Engineer: What is the target, and where does the binder sit?

Analyst: It is an antibiotic biosynthesis monooxygenase from Euryarchaeota, possibly a single domain of it. The binder, a nanobody, lies across several beta strands and a neighbouring loop. All structures and binding changes here are computed, with none measured in the lab.

Engineer: The target sequence is: MIREGVIFAFGYFTVNAGREEQFLEKWQQFAQWTLNHAKGARWMYIVRDNDDPRLFVAFGPWESQESIAEWRQSSKFRAAFAELSALCDRIEEGTMTEVNHVKR

The starting nanobody, numbered sequentially rather than by an antibody scheme, is: EVQLVESGGGLVQAGGSLGLSCSASGLAVSRSLMGWYRQAPGKQREFVARIFISGGTDYADTVKGRFTISRDNAKNTVYLQMNSLKPEDTAVYYCSSLSPNPERYWGQGTLVTVSS

Substitutions are in the nanobody, and each variant is compared with the baseline, the best design so far. What do L33F in CDR1 and L98S in CDR3 do?

Analyst: They are predicted to weaken binding greatly. Both leucines pack against target Tyr12, and Leu98 also meets target Val57. The variant has no reliable pose. Phenylalanine may crowd the tyrosine, or serine may leave a hydrophobic surface uncovered.

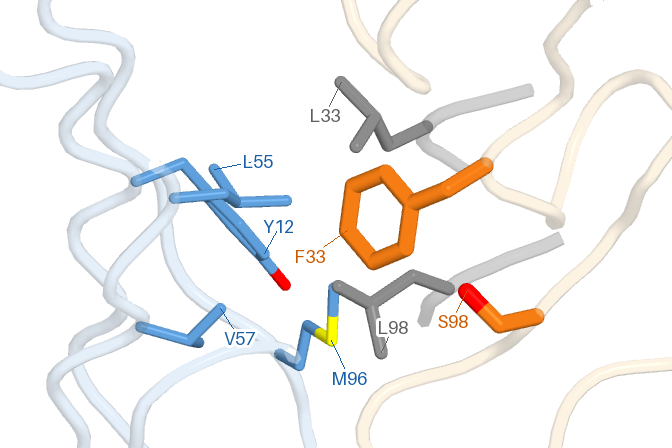
L33F and L98S near target Tyr12, Leu55, Val57 and Met96, with old side chains gray, new ones orange and target residues blue. Throughout, dashed lines are the polar contacts of just the one model drawn; only those that persist from model to model count as bonds in the text.

Engineer: What about N101V and P102A in CDR3?

Analyst: This pair is expected to enhance affinity and becomes the baseline. Asn101 only grazes target Phe59 and Met96, whereas valine packs against Phe59. Ala102 keeps the proline's contacts with target Val57 and Phe59. A nonpolar side chain plausibly suits that aromatic ring better, though either substitution could be responsible.

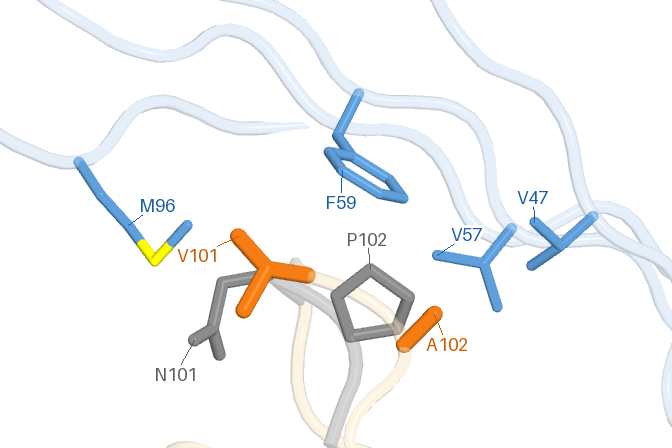
N101V and P102A beside target Val47, Val57, Phe59 and Met96.

Engineer: And S54K with D58Q, in CDR2?

Analyst: Together they are predicted to stabilize the complex, and both carry forward. Lys54 keeps the backbone hydrogen bond to target Glu92, trades serine's side-chain bond for packing, and bonds to the target's Glu93 backbone. Gln58 gives up the salt bridge to target Arg90 but packs against it and target Thr14, still hydrogen bonding to the latter. Binder Arg50 also gains Thr14, while framework Tyr37 shifts to target Asp52. A more positive binder may suit this acidic site.

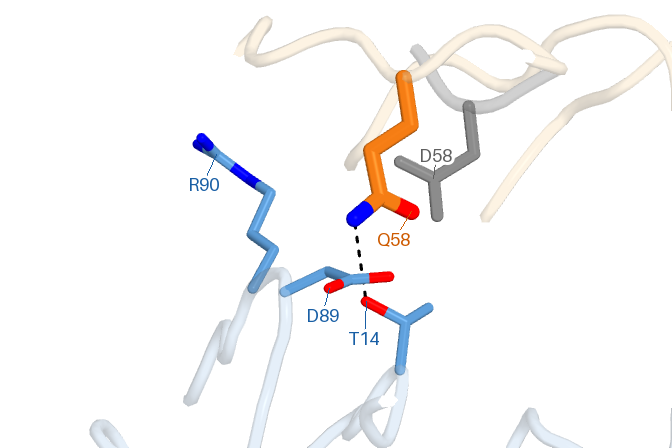
D58Q with target Thr14, Asp89 and Arg90.

Engineer: How do F52Q and Q58K in CDR2 fare with V101S and R104K in CDR3?

Analyst: A large reduction in affinity is expected, and the binder cannot be placed with confidence. In the baseline, Phe52 rests on target Tyr12, Arg90 and Glu92, Gln58 on Thr14 and Arg90, and Val101 on Phe59, while Arg104 pairs with target Asp49. Polar replacements may sacrifice packing, and Lys58 could repel Arg90.

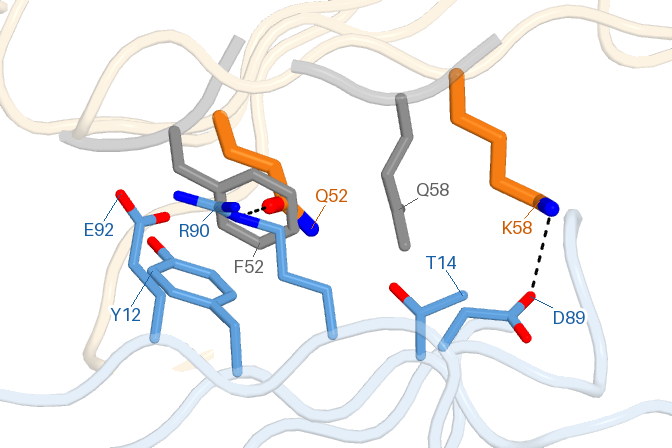
F52Q and Q58K among target Tyr12, Thr14, Arg90 and Glu92.

Engineer: Take R50K, F52W and G56R in CDR2, plus R104N.

Analyst: These are predicted to destabilize the complex severely, leaving no dependable pose. Arg50 and Arg104 form salt bridges to target Asp52 and Asp49, and asparagine cannot supply that charge. Tryptophan may overfill Phe52's space, and Arg56 would put a positive charge near target Arg90, which glycine only brushes.

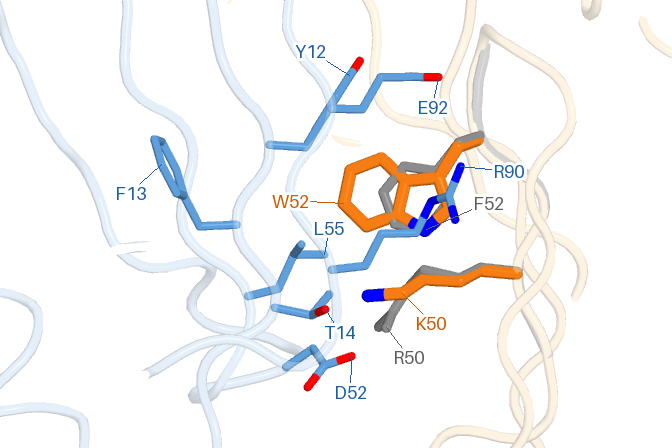
R50K and F52W, laid onto the baseline's pose, near target Tyr12, Thr14, Asp52 and Arg90.

Engineer: What happens with F52S and the CDR3 substitutions S99Y, P100R and V101F?

Analyst: Binding is predicted to weaken sharply, with no trustworthy pose. Serine removes Phe52's ring, while larger side chains replace Ser99 near target Tyr12, Pro100 on target Phe10 and Met96, and Val101 on target Phe59. Lost packing and a crowded loop are both plausible causes.

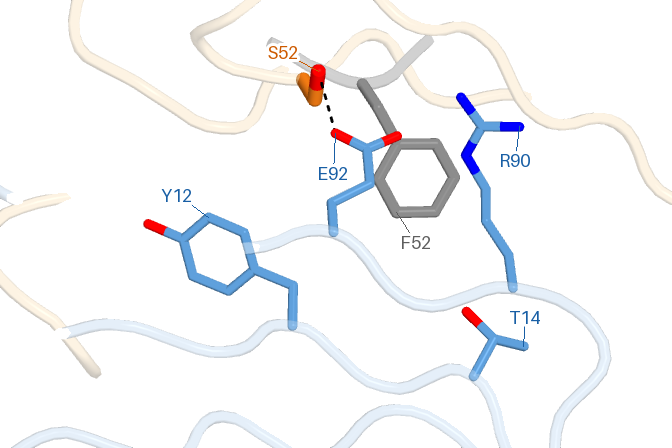
F52S beside target Tyr12, Thr14, Arg90 and Glu92.

Engineer: Consider R31E in CDR1, I53L and G56D in CDR2, and R104K.

Analyst: The set is predicted to strengthen binding, making it the baseline. Asp56 forms a salt bridge with target Arg90, and Lys104 pairs with target Asp51 as well as Asp49. Leu53 keeps isoleucine's packing on target Phe10 and Tyr12 and its backbone bond to Glu92. Position 31 has no lasting contact either way. A backbone hydrogen bond to Tyr12 appears at binder Ser99 and disappears at Leu33. Better charge pairing is a likely explanation, but no substitution is isolated.

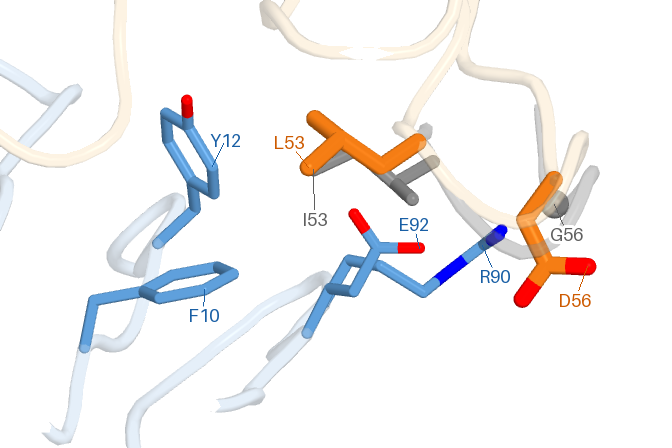
I53L and G56D with target Phe10, Tyr12, Arg90 and Glu92.

Engineer: What of T57Q in CDR2 with S99P?

Analyst: Affinity is expected to fall steeply. Binder position 57 only skims target Arg90 before and after. Pro99 loses serine's backbone bond to target Tyr12, and farther off, binder Tyr37 leaves target Asp52 and Arg50 leaves Thr14. That suggests the whole binder settles differently.

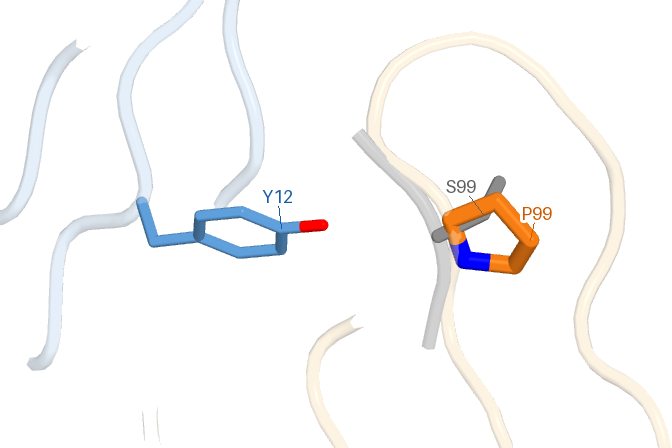
S99P next to target Tyr12.

Engineer: And S32G in CDR1 with S99E?

Analyst: They are predicted to destabilize the complex markedly. Position 32 stays marginal to target Tyr12, while Glu99 loses the backbone bond to it. The same Tyr37 and Arg50 contacts disappear. Glutamate has the backbone NH that proline lacks, so the shared problem may be how a replacement for serine fits the loop.

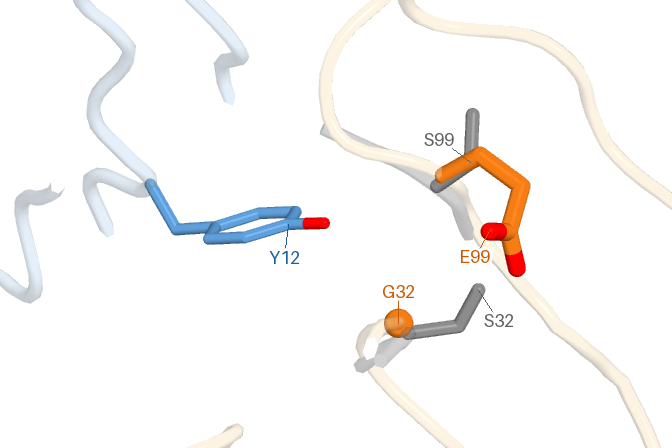
S32G and S99E near target Tyr12.

Engineer: How does R50H do alongside A102P?

Analyst: This variant is predicted to weaken binding substantially. Histidine, shorter and mostly neutral, loses Arg50's salt bridge to target Asp52 and its packing on Thr14. Pro102 sits closer than alanine to target Val47, Val57 and Phe59, but binder Val101 leaves Phe59 and Ser99 loses its Tyr12 bond. The extra packing apparently cannot compensate.

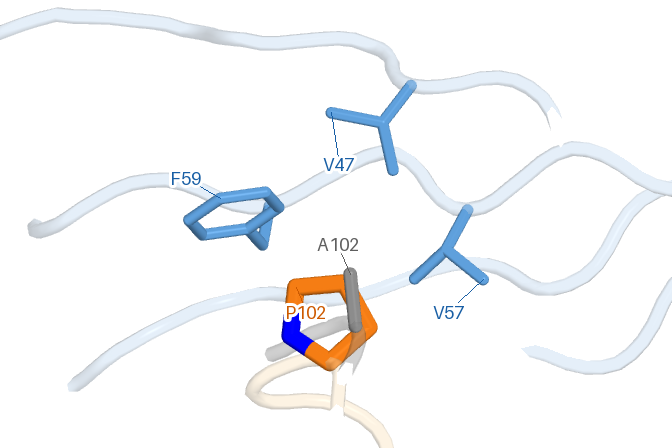
A102P against target Val47, Val57 and Phe59.

Engineer: What about S32T with R50K?

Analyst: They are expected to reduce affinity, though less drastically. Thr32, like serine, hardly reaches target Tyr12. Lys50 retains the Asp52 salt bridge and hydrogen bonds to Thr14, but binder Tyr37 moves from target Asp52 to Asp49 and Asp51, and framework Trp106 loses its hydrogen bond to Asp51. Charge may be only part of what arginine supplies, with its shape also counting.

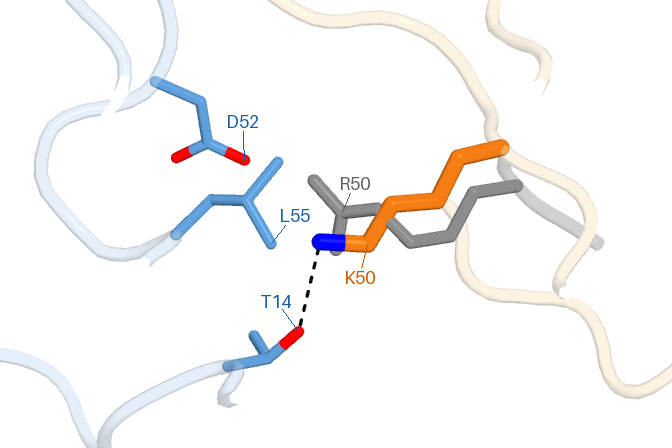
R50K with target Thr14, Asp52 and Leu55.

Engineer: And R50T with L53I?

Analyst: The complex is predicted to be strongly destabilized. Thr50 makes no stable target contact, whereas Ile53 keeps leucine's contacts with target Phe10, Tyr12 and Glu92. The backbone bond to Tyr12 shifts from binder Ser99 back to Leu33, which leaves target Leu55. Since earlier baselines carry Ile53, losing Arg50 is the likelier cause.

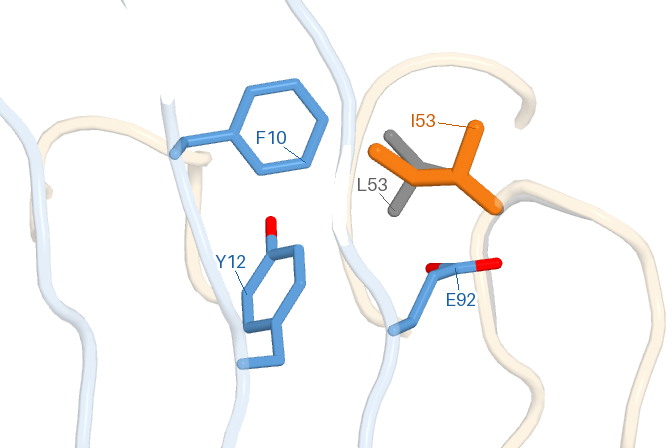
L53I beside target Phe10, Tyr12 and Glu92.

Engineer: What do S32W and S99L do?

Analyst: They are expected to reduce affinity considerably. Trp32 reaches target Met96, a contact serine lacks, but Leu99 loses the backbone bond to target Tyr12. Again Tyr37 leaves target Asp52 and Arg50 leaves Thr14. Proline, glutamate and leucine share this pattern despite their different chemistry, suggesting that position 99 needs to stay small.

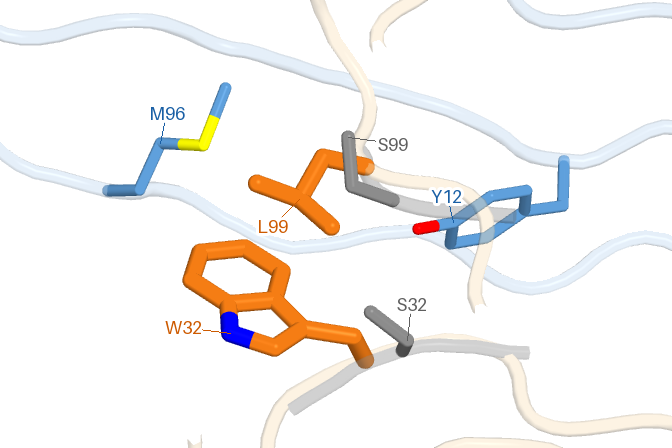
S32W and S99L near target Tyr12 and Met96.

Engineer: How about L53M with L98F?

Analyst: Much weaker binding is predicted, without a credible pose. Leu53 covers target Phe10 and Tyr12, while Leu98 fits against target Tyr12, Leu55 and Val57. Both replacements are hydrophobic, so shape may be the issue: methionine is unbranched and flexible, and phenylalanine is bulkier.

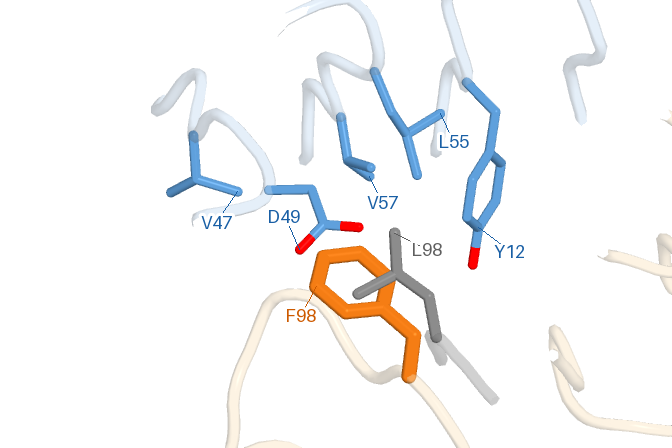
L98F among target Tyr12, Val47, Leu55 and Val57.

Engineer: Take L33W, S99E, A102I and K104R.

Analyst: This combination is predicted to destabilize the complex greatly, and its placement is uncertain. Tryptophan may not fit where Leu33 meets target Tyr12 and Leu55, and Glu99 replaces the serine bonded to Tyr12. Ile102 adds bulk near target Val57 and Phe59, while Arg104 keeps the charge facing the aspartates. Their separate effects are unresolved.

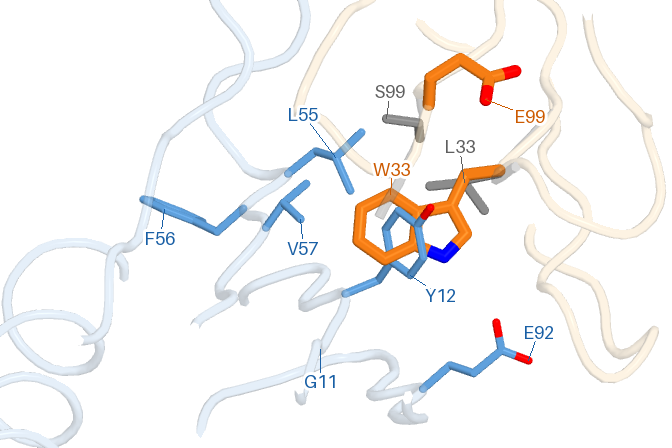
L33W and S99E, laid onto the baseline's pose, near target Tyr12, Leu55 and Val57.

Engineer: What follows from R50Q and F52I?

Analyst: Affinity is expected to drop heavily, and no convincing pose emerges. Glutamine cannot reproduce Arg50's salt bridge to target Asp52. Isoleucine is hydrophobic but lacks the flat ring that Phe52 lays against target Tyr12, Arg90 and Glu92. Either loss could matter.

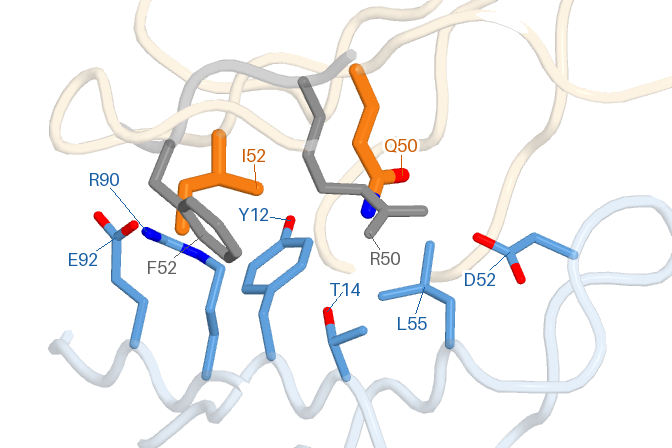
R50Q and F52I near target Tyr12, Thr14, Asp52 and Arg90.

Engineer: And L33E with F52D?

Analyst: They are predicted to weaken binding profoundly, again leaving the pose unresolved. Leu33 and Phe52 both pack on target Tyr12. Carboxylates there would probably be costly to bury, and the aspartate could repel target Glu92.

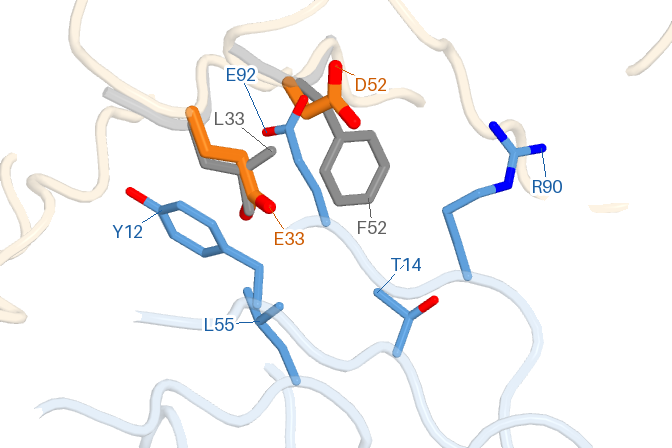
L33E and F52D, laid onto the baseline's pose, near target Tyr12, Leu55, Arg90 and Glu92.

Engineer: Which design comes out best overall?

Analyst: The baseline carrying R31E, I53L, S54K, G56D, D58Q, N101V, P102A and R104K. It has a confidently modelled interface and is predicted to bind far more strongly than the starting nanobody.

Its sequence is: EVQLVESGGGLVQAGGSLGLSCSASGLAVSESLMGWYRQAPGKQREFVARIFLKGDTQYADTVKGRFTISRDNAKNTVYLQMNSLKPEDTAVYYCSSLSPVAEKYWGQGTLVTVSS

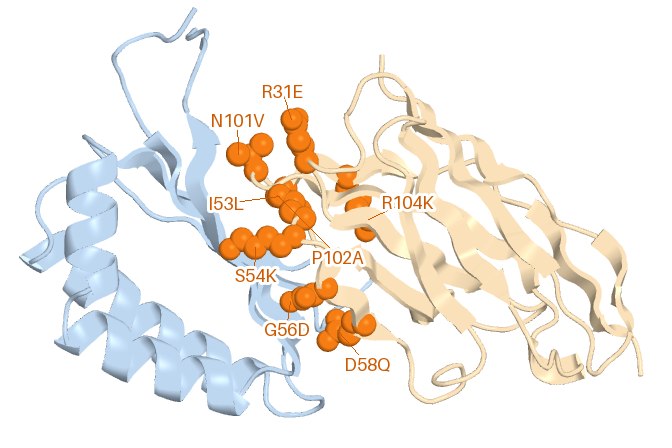
The final complex, with the target pale blue, the binder pale orange and side chains that differ from the start as orange spheres.

Engineer: What does this target want from a binder?

Analyst: The predictions favor a close-fitting hydrophobic centre around target Tyr12, built from binder Leu33, Phe52, Leu53 and Leu98. Pro100 and Val101 extend it over target Phe10, Met96 and Phe59, and a small Ser99 accompanies backbone bonding to Tyr12.

Around that centre they favor complementary charges: Arg50 for target Asp52, Lys104 for target Asp49 and Asp51, and Asp56 for target Arg90. Binder Gln58 bonds to target Thr14, the backbone at 53 and 54 holds target Glu92, and framework Tyr37 and Trp106 meet the acidic loop.

Since substitutions always come in groups, each preference is an inference. On that basis, the predictions argue against replacing Arg50 or Phe52, enlarging Ser99, or putting polar or bulky aromatic side chains in place of Leu33 and Leu98.